Designing a minibinder against an AbiEi antitoxin domain

A tyrosine in a loop is the only aromatic residue at this site, which also takes in an exposed strand and neighbouring helices. The target is an AbiEi antitoxin C-terminal domain-containing protein from ecological metagenomes, possibly just one domain of it.

Target sequence: MFGIRKEWIEEAQINITDKEKTIIDCLDIPQYCGGIIEVAKALKNNKFDRKKLENYAQRIGNSGVLRRLGYLYELLNIKIKLPKLNIRNYLLLDPTMPKKGPESAKWRLIINLDEKVLGEFE

Starting binder, 70 residues: MSSYLDPTIRKDGNKIKIEVEGHTFELPATNSTYTINFLPTKDTIFIAASYKEDGKLKEKLLKVIKLKKD

Predicted starting complex, target first:
């Protein structure tokens, strides 16, 4: 496992993810971190190491993470290096929201959130 | 405070207790490895924990409203 620090409390092992790994885990399973709007707020309101994000996104082996990360950073006008995606199917940007919205052919995502909301972040 | 969150994590009987920003969050004490994510956004903290219980992956989410201060 990567992007963690380990703590031992008696016989239990506690892995605490660093902030870059937290972003990656939240893009993997958005419902466990409050959805994509909250991830976007975190990306906008905190500073992240882009090299770590690029490395972690590739290592986790989930194209949904790569698509969501790439889309969000593009929306934020932040360049990030991601591998080429050989993907035919479309995923929801936010699986906690209804399947409704325009498609991003570049990222193979259904943009089922208001891009104005994502770009402003309150 | 401008850095990573500093949770207190301890075992208390048959529970793992996590204290952060004045809130307490409990997980069952098992022979498992726990993975804990802290996602600070603008005014909230999401805490996600994953662990195995009886060979099955369990996940918990807690939303904590933090004070207006990073």

Structures and effects on binding here are a model's informed guesses, not measurements. Mutations are always in the binder, and target residues are marked as such. Each design is made from the parent sequence, the best so far, and replaces it only by doing better.

Binder I9, in the first strand, packs against target I9, I14 and I16. Is it correct that I9T outperforms the parent sequence?

Prediction: No, modelled binding is on par. Threonine gives up those contacts but hydrogen-bonds to target E7, which may compensate.

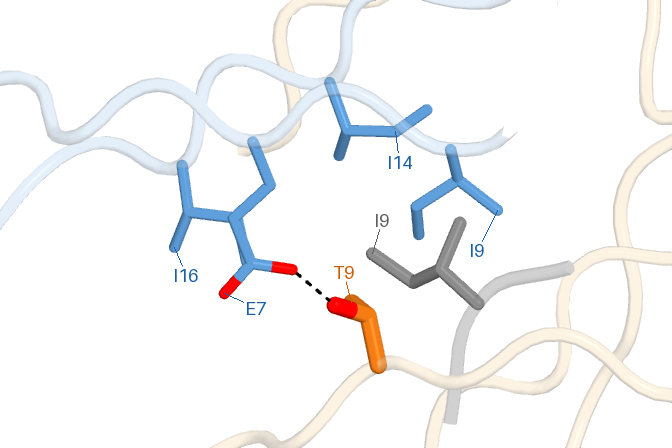
I9T near target E7, I9, I14 and I16, with the old side chain gray, the new one orange and target residues blue. Throughout, dashed lines are the polar contacts of just the one model drawn; the text goes by what most predictions agree on, which may be fewer bonds.

Binder I16, in strand 2, grazes target A12 and I14, while L61, in strand 6, rests on target Y32. What is the verdict on I16L/L61I?

Prediction: Unfavourable, with weaker predicted binding. L16 reaches target I9, but I61 loses the tyrosine, possibly the costlier change.

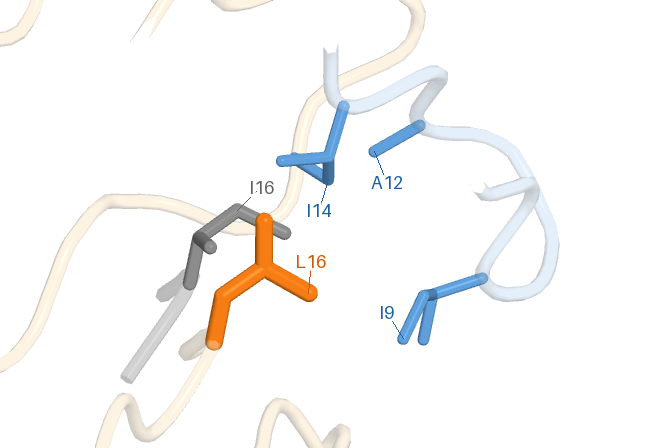
I16L with target I9, A12 and I14.

Binder Y4, in a loop, brushes target K19. I36, in strand 4, packs on target I14 and pairs its backbone with target N15 and T17. F46, in strand 5, covers target C33, G34 and E38. Does Y4H/I36D/F46W strengthen binding?

Prediction: No, it is computed to be far weaker, with no reliable pose. Aspartate suits neither a strand nor a hydrophobic neighbour, though the other mutations may share the blame.

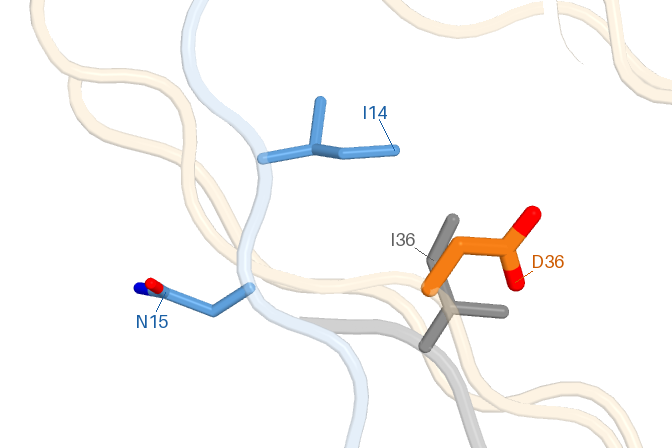
I36D with target I14 and N15.

Binder L61 still lies against target Y32. Is L61F favourable or unfavourable?

Prediction: Neither, it looks neutral. F61 makes no lasting contact and binder E59 also leaves the tyrosine, but binder K60 moves onto it, perhaps offsetting the loss.

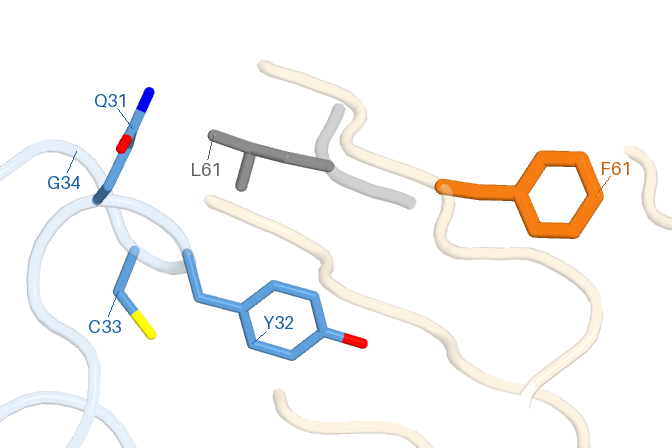
L61F with target Q31, Y32, C33 and G34.

Binder Y34, in strand 4, pairs with the backbone of target Q13 and N15 and touches target I14. Loop residue K42 meets target N45 and E122, and F46 covers target C33, G34 and E38. Is Y34F/K42Q/F46G a stronger or weaker binder?

Prediction: Weaker. F34 keeps its contacts, so the likelier costs lie elsewhere: Q42 loses target E122, G46 leaves its patch bare, and binder T41 lets go of target E38.

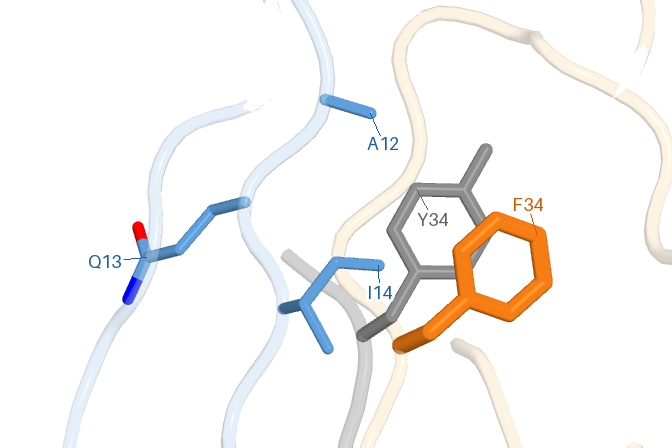
Y34F with target A12, Q13 and I14.

Binder N37, in strand 4, hydrogen-bonds to target T17 and D25. Is it fair to say that N37Y beats the parent sequence?

Prediction: No, it falls far short, and the model cannot place it with confidence. A rigid aromatic ring probably fits this partly polar spot poorly.

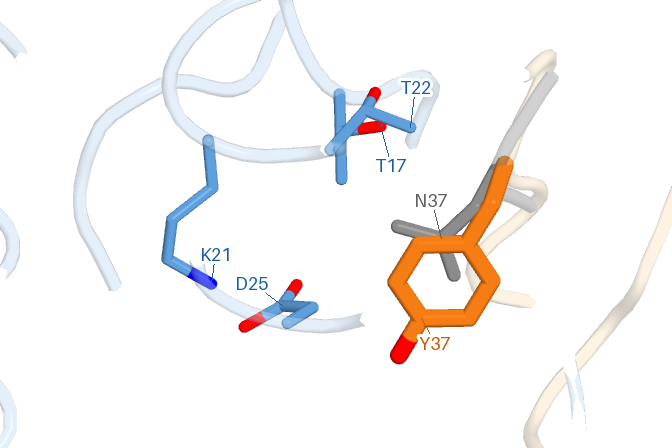
N37Y with target T17, K21, T22 and D25.

Binder I9 sits on target I9, I14 and I16, loop residue N31 skims target E11, and A48, in strand 5, touches target Y32. How does I9L/N31Q/A48S fare?

Prediction: Favourably. Computed binding improves, and this becomes the parent sequence. L9 and S48 keep the same partners, Q31 skims target A12, and binder I16 settles onto target I14. Hydrophobic packing may be snugger, but no single mutation can be credited.

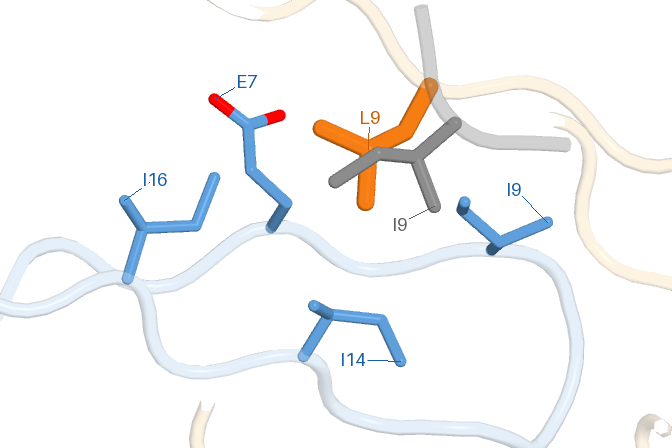
I9L with target E7, I9, I14 and I16.

Binder F46 lies over target C33, G34 and E38. Does F46N tighten binding?

Prediction: No, it is expected to stay about the same. Asparagine hydrogen-bonds to target E38 and the backbone of target C33, so polar contacts can apparently stand in for the ring. The parent keeps F46.

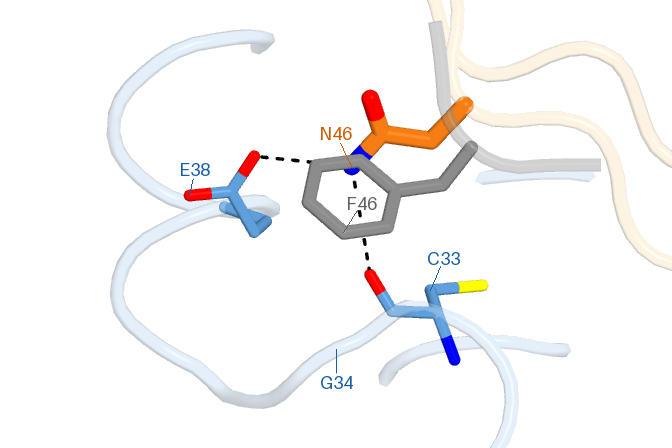
F46N with target C33, G34 and E38.

Binder N37 bonds to target T17 and D25, and S48 touches target Y32. Is N37I/S48L favourable or unfavourable?

Prediction: Strongly unfavourable, with no dependable pose. Isoleucine cannot make the side-chain hydrogen bonds, and leucine may crowd the tyrosine.

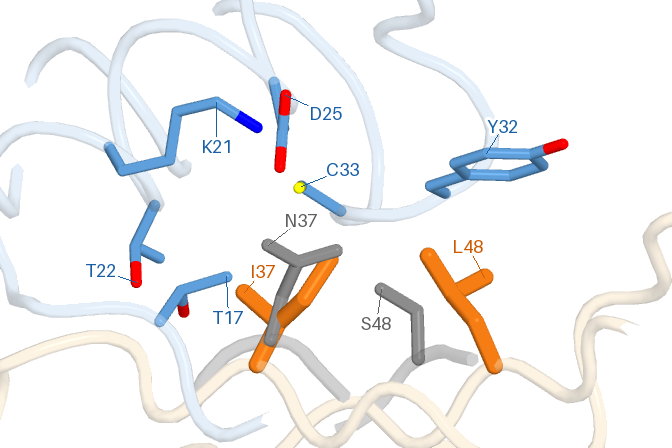
N37I/S48L with target T17, T22, D25 and Y32.

Again binder N37 starts with its bonds to target T17 and D25. Is N37R stronger or weaker than the parent sequence?

Prediction: Stronger, and it is carried forward. Arginine packs along target T17, T22 and D25 and forms a salt bridge with that aspartate. A flexible chain with a positive tip seems to suit the spot, outweighing some lost backbone hydrogen bonding nearby.

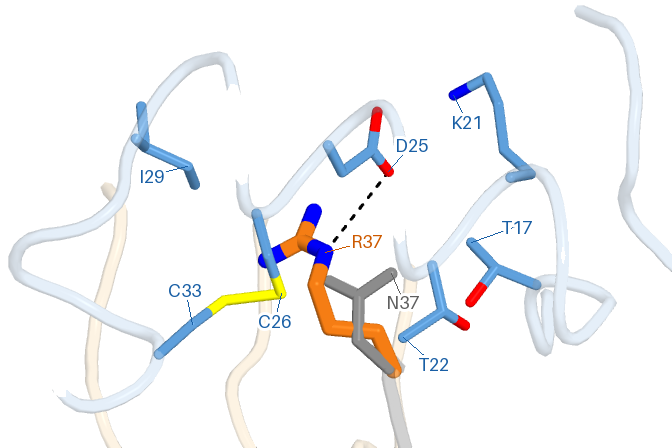
N37R with target T17, T22, D25 and C26.

Binder L61 leans on target Y32. Is it correct that L61A outperforms the parent sequence?

Prediction: No, it underperforms in the model. Alanine is presumably too short to reach the tyrosine, and binder R37 also slips off target T22.

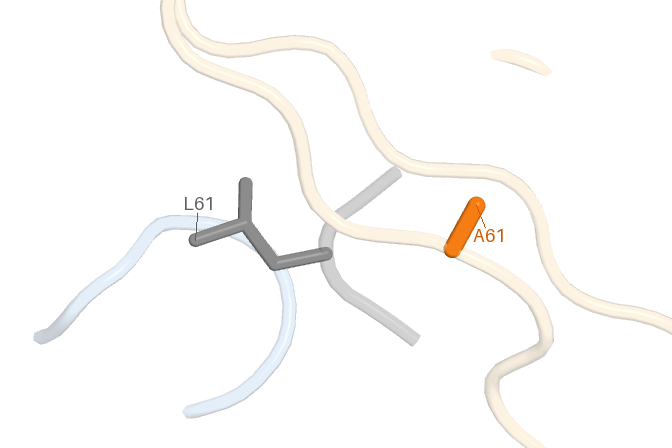
L61A, with the old binder laid onto the new pose and no target residue near enough to draw.

In strand 4, binder R37 pairs with target D25, L39 nestles among target T22, C26 and A42, and the backbone of P40 bonds to target N46. What is the verdict on R37I/L39A/P40D?

Prediction: Unfavourable, with far weaker computed binding and no convincing pose. Removing the salt bridge while shrinking the leucine probably strips away the grip on the target helices.

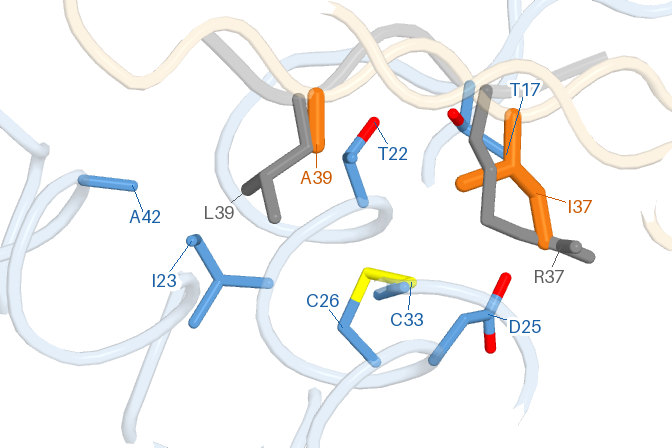
R37I/L39A with target T22, D25, C26 and A42.

Binder I36 packs on target I14, F38 on target I16, and F46 on target C33, G34 and E38. Does I36E/F38Y/F46D strengthen binding?

Prediction: No, it is modelled as far weaker, and the binder shifts. E36 loses the backbone pairing with target N15 and T17, Y38 moves to target A42 and N46, and D46 holds nothing steadily. Acids may be unwelcome beside target I14 and E38.

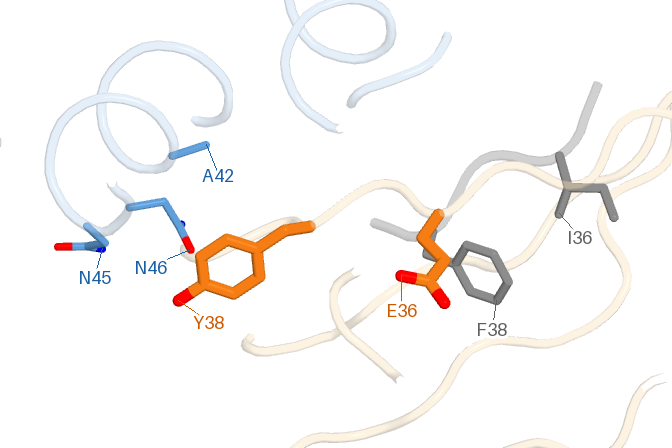
I36E/F38Y with target A42, N45 and N46, the old binder laid onto the new pose.

Binder L61 touches target Y32, and the parent sequence has changed since phenylalanine was tried here. Is L61F now favourable or unfavourable?

Prediction: Unfavourable. F61 again misses the tyrosine, this time without binder K60 stepping in, and binder R37 loses target T22. A mutation's effect appears to depend on its background.

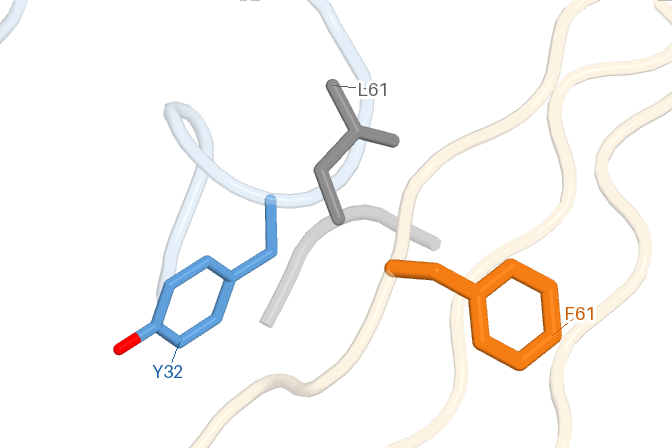
L61F with target Y32.

Binder M1 grazes target N45, R37 pairs with target D25, and E59, in strand 6, packs on target I29 and Y32. Is M1Q/R37I/E59L stronger or weaker?

Prediction: Far weaker. Q1 has no lasting contact, and L59 keeps both partners. I37 still touches target T22 and D25 but carries no charge, making the lost salt bridge the main suspect.

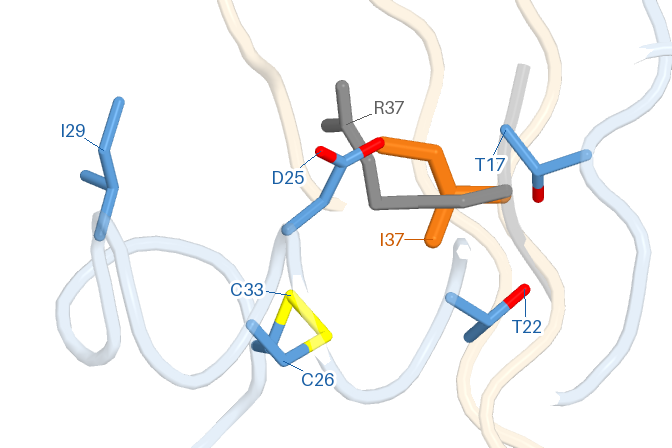
R37I with target T17, T22, D25 and C26.

Binder R37 pairs with target D25, L39 sits among target T22, C26 and A42, and E59 meets target I29 and Y32. Is it fair to say that R37K/L39K/E59Y beats the parent sequence?

Prediction: No, it does far worse, with no trustworthy pose. K37 preserves the charge, so a lysine in the largely nonpolar seat of binder L39 may be the greater problem, though neither is tested alone.

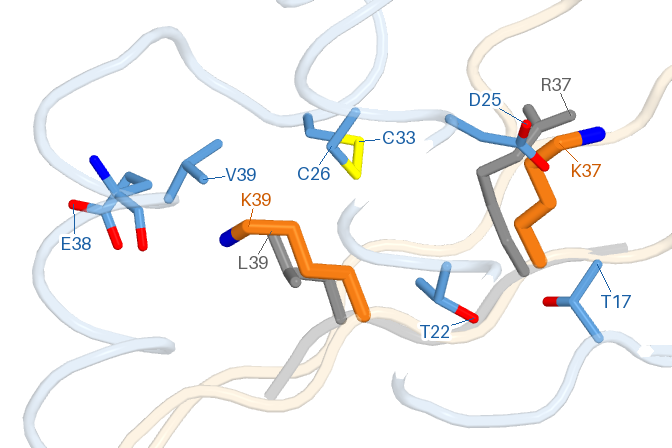
R37K/L39K with target T22, D25, C26 and V39.

Binder A29, in a loop, has no regular contact, while P40 bonds through its backbone to target N46. How does A29Y/P40L fare?

Prediction: Favourably. Modelled binding improves, giving a new parent sequence. Y29 packs on target A12 and hydrogen-bonds to the backbone of target E11. L40 keeps its bond, and binder T41 adds another to target N46. Both the tyrosine's reach and the removal of proline could contribute.

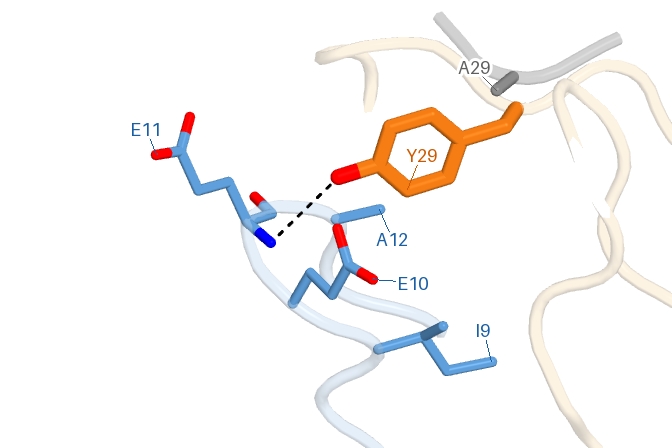
A29Y with target I9, E10, E11 and A12.

Binder L9 packs on target I9 and I14, Y29 engages target E11 and A12, and K42 touches target N45. Does L9N/Y29M/K42T strengthen binding?

Prediction: No, it is expected to weaken. N9 and T42 hydrogen-bond to target E7 and N45 respectively, and M29 keeps only target A12. Threonine at position 9 made a similar trade without harm, so the lost tyrosine bond may matter here.

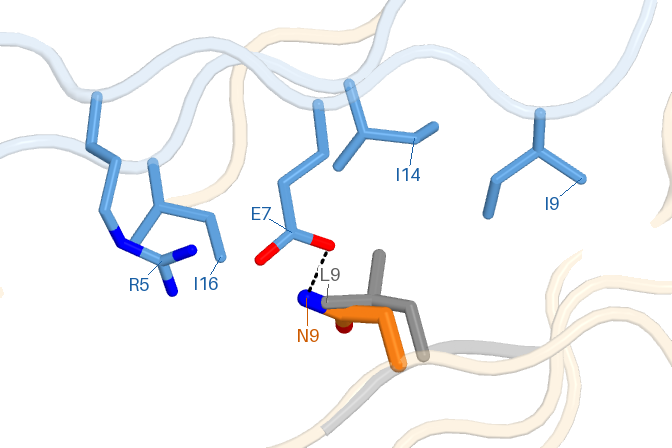
L9N with target R5, E7, I9, I14 and I16.

The best design overall carries I9L/A29Y/N31Q/N37R/P40L/A48S. It is predicted to bind far better than the starting binder, with a confidently modelled interface.

Final sequence: MSSYLDPTLRKDGNKIKIEVEGHTFELPYTQSTYTIRFLLTKDTIFISASYKEDGKLKEKLLKVIKLKKD

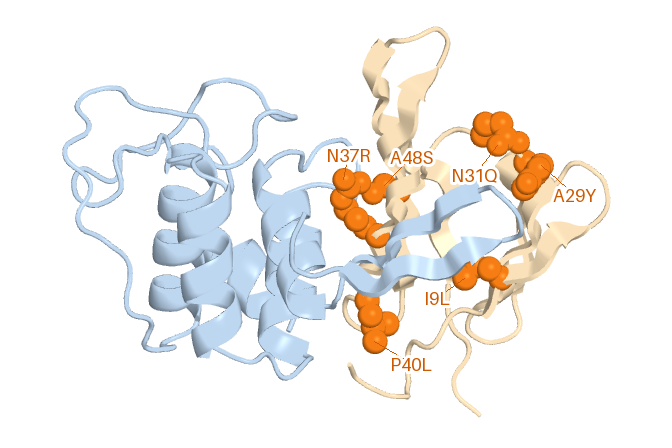
The final complex, with the target pale blue, the binder pale orange and side chains that differ from the start as orange spheres.

The predictions favor a binder whose strand 4 pairs with target Q13, N15 and T17 through positions 34 and 36. They favor arginine at 37 against target D25, with hydrophobic side chains at 36 and 38 on the target's isoleucines and at 39 between its helices, although those three were only changed alongside other mutations.

Around that core, the model prefers leucine at 61 and a small residue at 48 against target Y32. Leucine at 9, tyrosine at 29 and leucine at 40 each arrived in an improving combination. Position 46 accepts phenylalanine or asparagine, and position 9 tolerated threonine. On these predictions, avoid tyrosine or isoleucine at 37 and trimming 61 to alanine, and be wary of acids at 36 and of alanine or lysine at 39.